The target was Terminase.

Target sequence: MEIVEIAKMIEAKIKSLELGREILKEYAQEKAETIGTYDKAMAKTIIALKNGAEFNLDGHVVKNPLTTVTERIARGICFQEKIDMELAEAKYKNAIVGMSAISSELNGYQSIFRHLEERG

Starting minibinder sequence: SDEDEEEAMAEAIESLIRDAGGDLDELQAIMDLVIEFLKRFGPDSPYARRVVKEARDASFEAIAREQR

Predicted starting complex, target first:
């Protein structure tokens, strides 16, 4: 691999890191929003259940559940919000890992580039 | 293959849902497995949609049973 090709790879990795930082901002915001949505849905559902609200879960009526099962019932009701939150978290963590991999590749190309410059 | 592994894991989760017999605590643990399935294989496949629907339906039925 010629020194010019390595320099192009370095430039490409730098651009990928710049793009990745913008994507991380978007994923961090989505993560924060899904946490808030889940927490709000859980609190709203628990309060409503404790206040005697009736829930219709696809034809299954839930009203005045025992206090000992109220949170478990709320978790079942809010299952989709939990899925959304966990997927947003995983997407954010995967983006961080991807950025770390790009940074490691960049360091590798920079080491090769310096080695080739020293010899030539 | 990845699709073979996805199908096998989906079928295992569906079997666990059936074996839970409407036990809400077991279904809550199975929901964690559903989330891990979605993290691994993505949320948009027919297997993913089916597993989520089955877990939700079983959970709603178990919730109704708990208050009887």
């Amino acid at each position: 691999m010629e020194i010019v090709e390595i320099a192009k790879m370095i430039e490409a990795k730098i651009k990928s890191l710049e793009l990745g930082r913008e994507i991380l901002k978007e994923y961090a915001q989505e993560k924060a929003e899904t946490i808030g949505t889940y927490d709000k849905a859980m609190a709203k559902t628990i309060i409503a259940l404790k206040n005697g609200a009736e829930f219709n879960l696809d034809g299954h009526v839930v009203k005045n559940p025992l206090t000992t099962v109220t949170e478990r019932i709320a978790r079942g009701i809010c299952f989709q919000e939990k899925i959304d939150m966990e997927l947003a978290e995983a997407k954010y963590k995967n983006a961080i890992v991807g950025m770390s991999a790009i940074s490691s590749e960049l360091n590798g190309y920079q080491s090769i580039f310096r080695h080739l410059e020293e010899r030539g | 293959s990845d699709e073979d592994e996805e199908e096998a894991m989906a079928e295992a989760i569906e079997s666990l849902i059936r074996d839970a017999g409407g036990d809400l605590d077991e279904l809550q643990a199975i929901m964690d497995l559903v989330i891990e399935f979605l993290k691994r294989f993505g949320p948009d496949s027919p297997y993913a949609r089916r597993v989520v629907k089955e877990a939700r339906d079983a959970s709603f039925e178990a919730i109704a049973r708990e208050q009887r």

Every structure and binding outcome here came from computer prediction, and none was measured in an experiment.

## Mutant 1

We begin with a single binder edit, A to Y at position 55, which ranked higher than the starting design and became the current lead. From the third helix, alanine had hardly reached the target's F79. Tyrosine settled against that ring, and the binder's R56 and F60 joined it. The fuller cover of an aromatic side chain probably outweighed the losses in the second helix, where V34 and I35 left F79 and D32 lost its salt bridge to the target's K82.

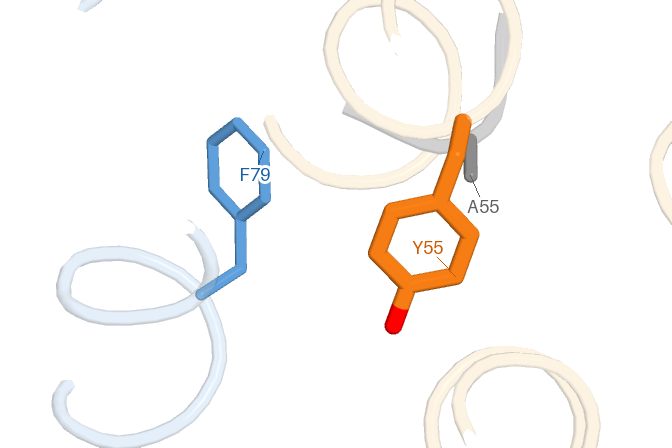
A to Y at binder position 55 beside the target's F79, with the old side chain gray, the new one orange and target residues blue. Throughout, dashed lines are the polar contacts of just the one model drawn; the text follows the consensus of the predictions, so the two can differ.

## Mutant 2

Next came E to F at position 61 and Q to L at position 67, and the pair ranked lower than the current lead. Phenylalanine only grazed the target's H60, where glutamate had rested. Leucine stayed against the target's V62 and P65 and reached I73, but could not make glutamine's hydrogen bonds to the backbone of the target's V61 and K63. Either edit could have been responsible.

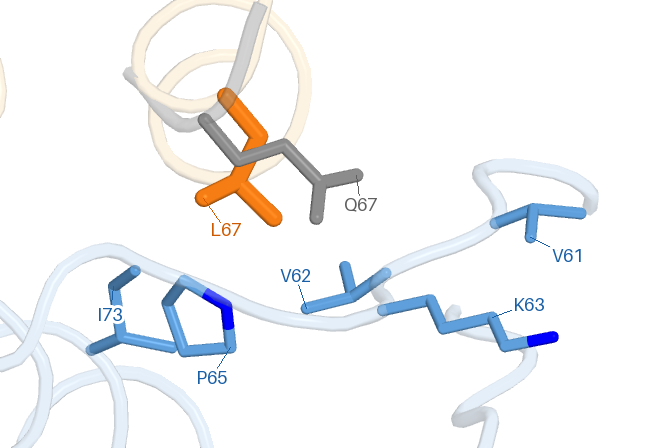
Q to L at binder position 67, with the target's V61, V62, K63, P65 and I73.

## Mutant 3

With E to T at position 61 and I to M at position 63, the design ranked lower. Threonine kept contact with the target's H60 and added a hydrogen bond, so suspicion fell more on position 63. Isoleucine had nestled among the target's L57, V62, I73 and G76. Methionine gave up L57 and V62 while gaining I77, perhaps a poorer fit to this hydrophobic patch.

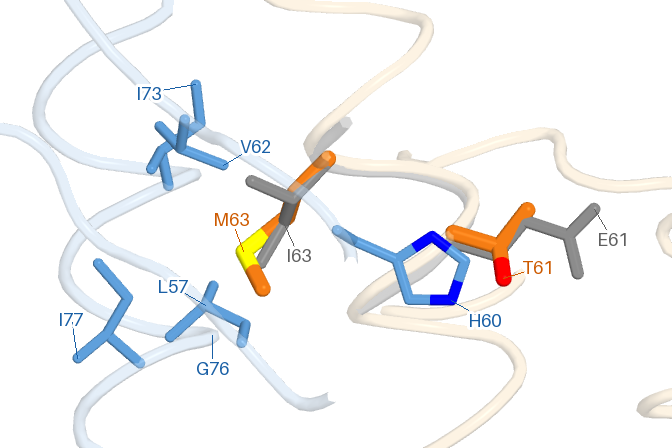
I to M at binder position 63 and E to T at position 61, with the target's L57, H60, V62, I73, G76 and I77.

## Mutant 4

This mutant combined D to N at position 25 with A to K at position 64, and it ranked far lower. Neutral asparagine lost the salt bridge to the target's R72. Lysine still met the target's H60, as alanine had, but the binder's E61 came off H60, and its Q67 lost a hydrogen bond to the target's V61. The long lysine may have crowded that strand, though it was never tried alone.

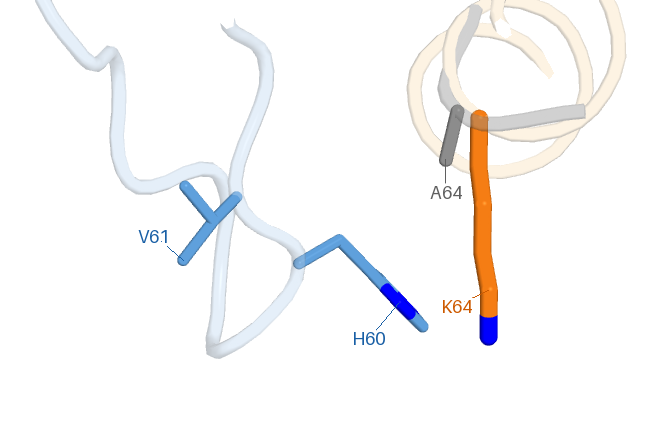
A to K at binder position 64, near the target's H60 and V61.

## Mutant 5

I to M at position 35, together with L to F at position 38, ranked far lower. In the current lead these second-helix residues lay along a target helix, I35 against E86 and L38 against I83 and L87. The mutant could not be placed reliably on the target, so there were no new contacts to read. One possibility is that the longer or bulkier side chains did not fit between the helices.

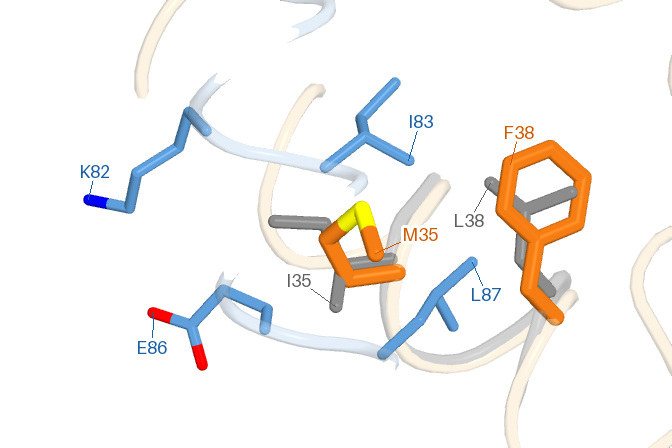
I to M at binder position 35 and L to F at position 38, laid onto the earlier design's pose, with the target's K82, I83, E86 and L87.

## Mutant 6

Three edits arrived together: Q to E at position 28, M to L at position 31 and Q to T at position 67. The result ranked higher, and all three passed into the current lead. Glutamate traded hydrogen bonds with the target's R72 and R75 for a salt bridge to R75, a natural partner for an acid. Leucine preserved the contacts with the target's F79 and I83. Threonine stayed against the target's V62 and P65 without glutamine's backbone hydrogen bonds, so those were evidently dispensable here. No single edit could claim the gain.

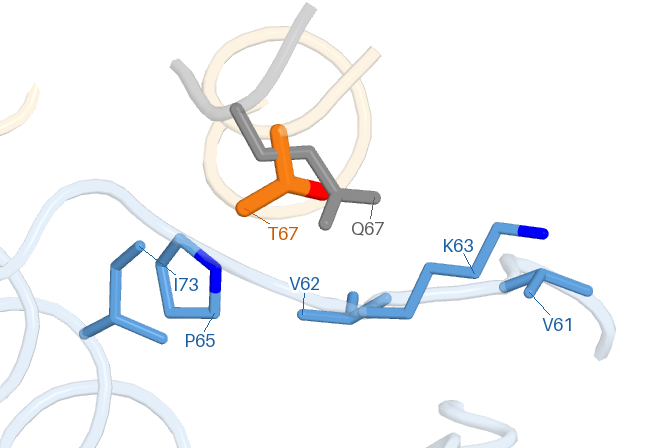
Q to T at binder position 67, with the target's V61, V62, K63, P65 and I73.

## Mutant 7

S to R at position 15 left the ranking essentially unchanged. This position sat in the binder's first helix, and neither residue made lasting contact with the target, which likely explains why the added charge mattered so little.

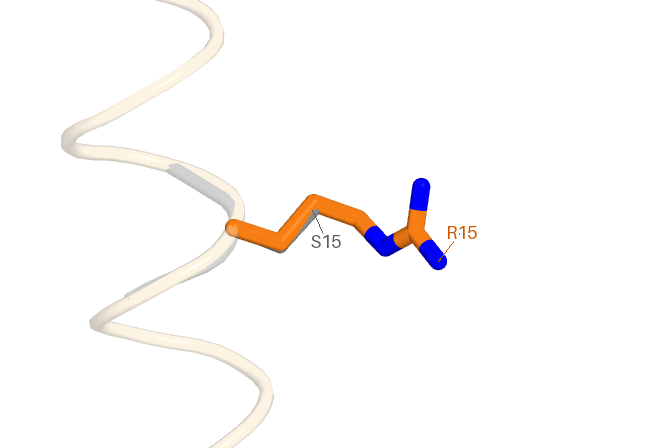
S to R at binder position 15, with no target residue near enough to draw.

## Mutant 8

P to I at position 43 ranked about level with the current lead and was not kept. Proline, in a binder loop, had leaned on the target's L87, whereas isoleucine merely brushed it. That contact seemed to contribute little.

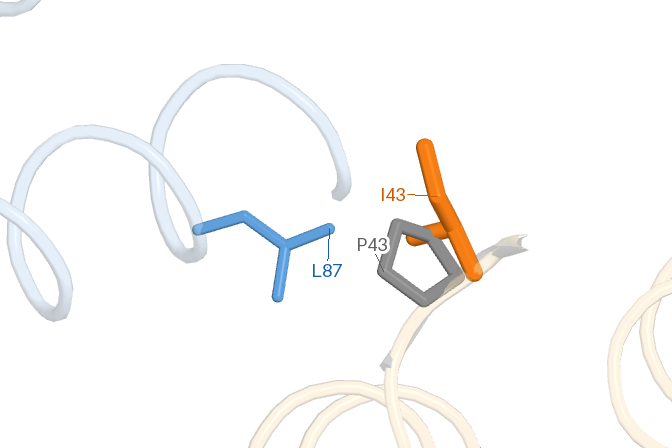
P to I at binder position 43, beside the target's L87.

## Mutant 9

Then came S to Y at position 59 and I to V at position 63, which ranked far lower. Tyrosine pressed against the target's G76, which serine had scarcely reached, while the shorter valine lost G76 and retained V62 and I73. Farther off, the binder's E28 switched its salt bridge from the target's R75 to R72, and the binder's L31 left the target's F79. A bulky ring over the glycine, an underfilled patch, or both may have shifted the binder.

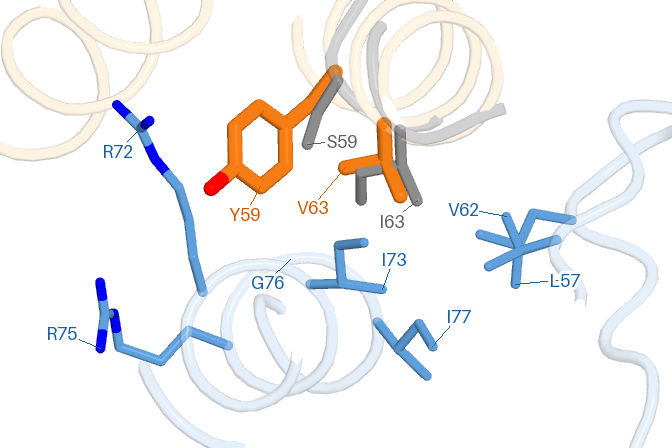
I to V at binder position 63 and S to Y at position 59, with the target's L57, V62, R72, I73, R75, G76 and I77.

## Mutant 10

The design ranked far lower with K to P at position 39 and R to I at position 68. Lysine had lain against the target's E86 and A90, while the terminal arginine had only skimmed the target's H60. No trustworthy binding arrangement emerged for the mutant. Proline was the likelier cause, since it lacks the backbone hydrogen that a helix relies on.

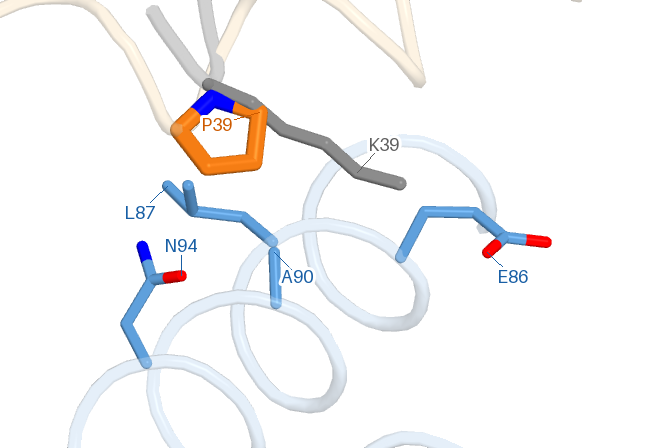
K to P at binder position 39, with the target's E86, L87, A90 and N94.

## Mutant 11

K to L at position 39, on its own, ranked about the same as the current lead, which stayed in place. Leucine left the target's E86, kept A90, and picked up L87 and K91. Neighboring hydrophobic contacts were reshuffled, with both gains and losses. So a positive charge was apparently not required here, and an uncharged, helix-friendly residue could serve.

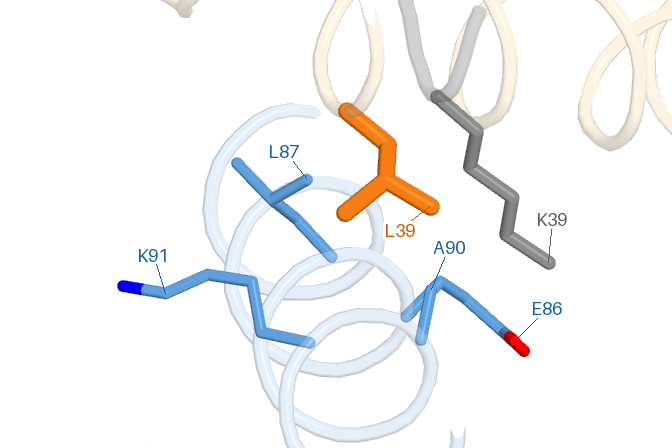
K to L at binder position 39, with the target's E86, L87, A90 and K91.

## Mutant 12

A to E at position 12 and S to N at position 59 ranked higher, and both were carried forward in the current lead. Position 12, in the first helix, stayed clear of the target before and after. Asparagine reached farther than serine and hydrogen-bonded to the backbone of the target's G76, which has no side chain to shield it. The binder's I63 also gained the target's I77, and its E66 gained the target's I73. Position 59 offered the more direct explanation, but the edits were not separated.

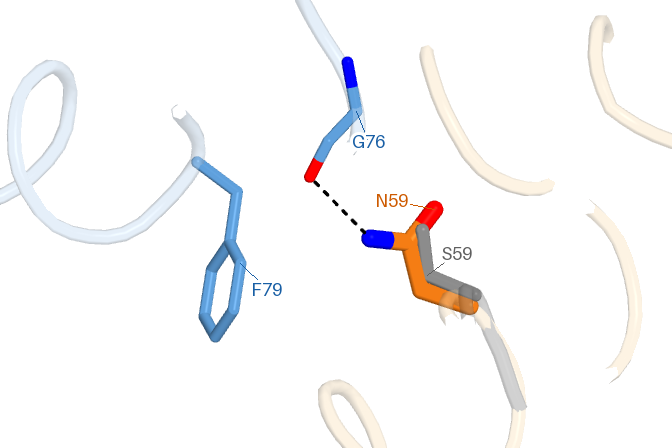
S to N at binder position 59, with the target's G76 and F79.

## Mutant 13

Y to V at position 55, paired with R to E at position 56, ranked far lower. Both new residues still touched the target's F79, but valine offered less surface than tyrosine, and the binder's F60 lost that ring. Arginine had also formed a salt bridge with the target's D58, and glutamate now put one negative charge beside another. Repulsion and thinner cover of F79 were both plausible costs.

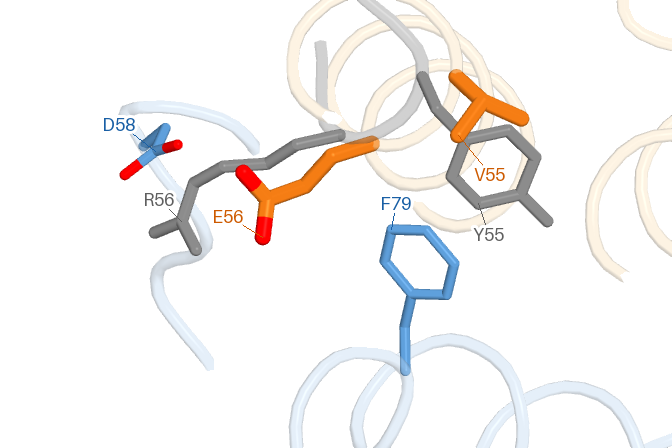
R to E at binder position 56 and Y to V at position 55, with the target's D58 and F79.

## Mutant 14

The ranking hardly moved with D to E at position 25 and E to K at position 61, and neither was adopted. Glutamate lost aspartate's salt bridge to the target's R72, while lysine rested on the target's H60 despite the reversed charge. Unless the effects canceled, neither that bridge nor the charge at 61 mattered much. Looking back, this made the lysine at 64 the stronger suspect in mutant 4.

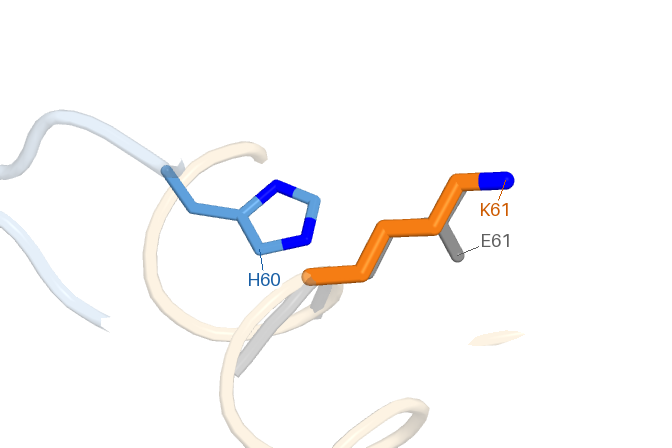
E to K at binder position 61, beside the target's H60.

## Mutant 15

E to P at position 28 and Y to H at position 55 ranked far lower. Proline gave up the salt bridge to the target's R75 and may have distorted the second helix. Histidine, smaller and more polar than tyrosine, failed to stay on the target's F79, and the binder's L31 lost F79 too. Both helices had therefore lost contacts, and the blame could not be divided.

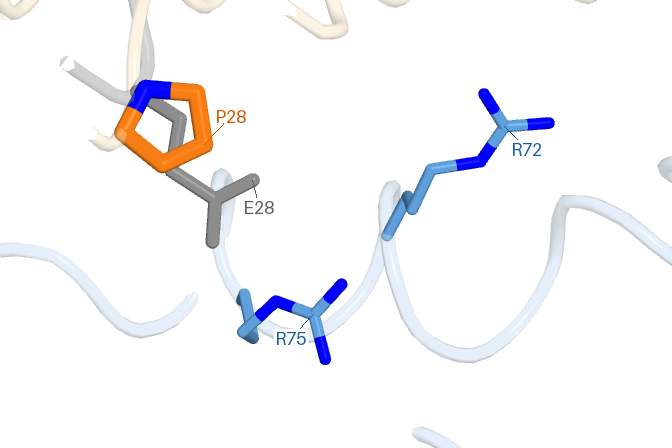
E to P at binder position 28, with the target's R72 and R75.

## Mutant 16

Here the edits were L to F at position 31, Y to F at position 55 and E to D at position 66, and together they ranked lower. Both phenylalanines maintained contact with the target's F79, and the one at 31 kept I83 and added K82. The shorter aspartate drew back from the target's I73, and the binder's I63 lost the target's I77. With so much preserved, the contacts did not clearly explain the drop.

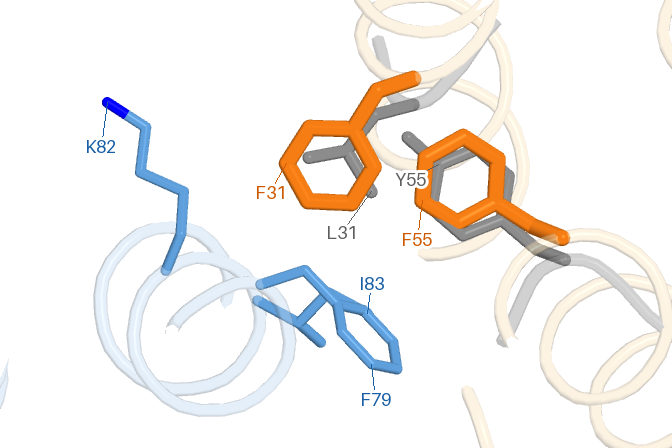
L to F at binder position 31 and Y to F at position 55, with the target's F79, K82 and I83.

## Mutant 17

A mutant with P to L at position 43 and T to W at position 67 ranked lower. Leucine touched the target's L87 just as proline had. Tryptophan kept the target's P65 but exchanged V62 for V69 and I73, while the binder's E66 lost I73 and its I63 lost I77. The large ring may have displaced its neighbors. The binder's K39 also lost a salt bridge to the target's E86.

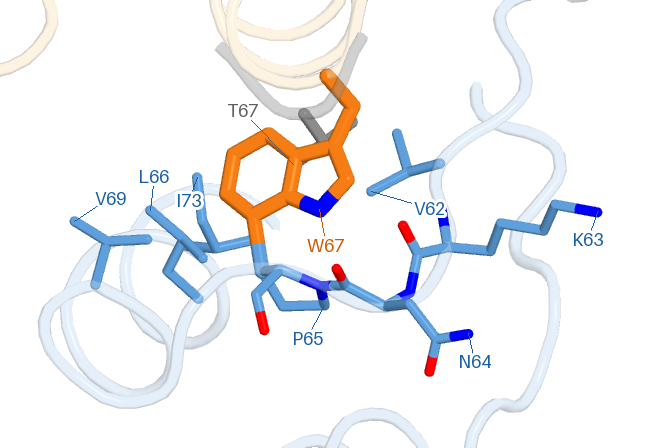
T to W at binder position 67, with the target's V62, K63, N64, P65, L66, V69 and I73.

## Mutant 18

N to M at position 59 ranked roughly even with the current lead and did not replace it. Methionine lay against the target's G76 in place of asparagine's backbone hydrogen bond. That bond was therefore not essential, and nonpolar contact seemed able to substitute.

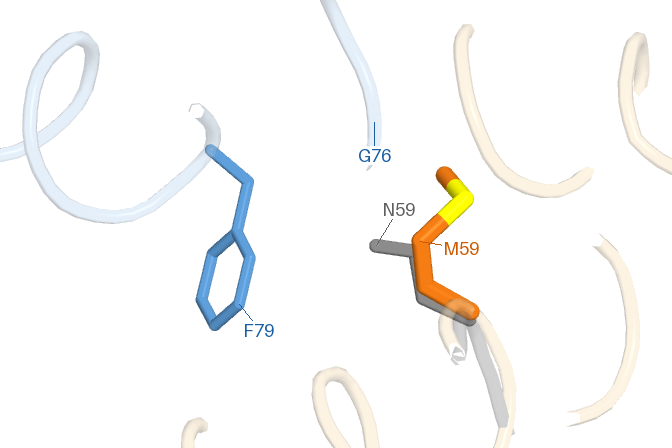
N to M at binder position 59, with the target's G76 and F79.

## What the target wants

The best design overall was mutant 12, which ranked far higher than the start and had a confidently predicted interface. Its edits left the binder with E12, E28, L31, Y55, N59 and T67.

Final sequence: SDEDEEEAMAEEIESLIRDAGGDLDELEAILDLVIEFLKRFGPDSPYARRVVKEYRDANFEAIARETR

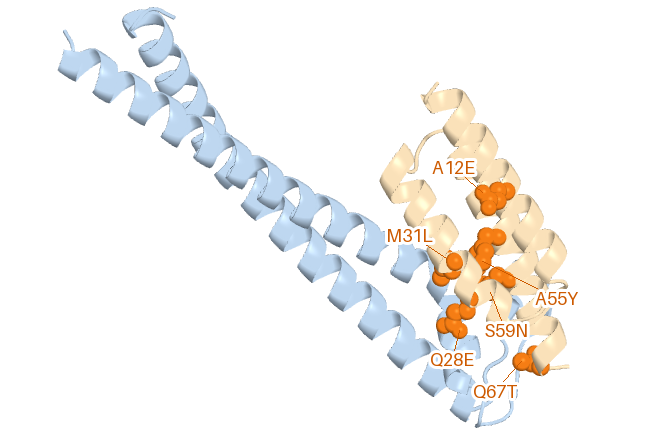
The whole final complex, with the target pale blue, the binder pale orange and the side chains that differ from the start as orange spheres.

So what did the predictions favor? The binder's second and third helices carried the interface, mainly through hydrophobic contact. Tyrosine at 55, against the target's F79, was the only edit shown to help on its own. The binder's L31, I35 and L38 covered the target helix around I83, and its F60 lay across the target's L57 and F79. At 63, the models favored isoleucine for the patch formed by the target's V62, I73, G76 and I77, with compact alanine at 64 and threonine at 67 alongside.

Around that core, the preferred design placed an acid at 28 opposite the target's R75 and arginine at 56 opposite the target's D58. Either asparagine or methionine at 59 suited the target's G76. Binder positions 15, 39 and 43 tolerated some change, as did 25 and 61 when edited together.

The warnings all came from combined edits, so they remain inferences. The predictions argued against proline in the second helix, an acid at 56, valine or histidine at 55, replacing the isoleucine at 63, and longer or bulkier side chains at the snug positions 35, 38, 64 and 67.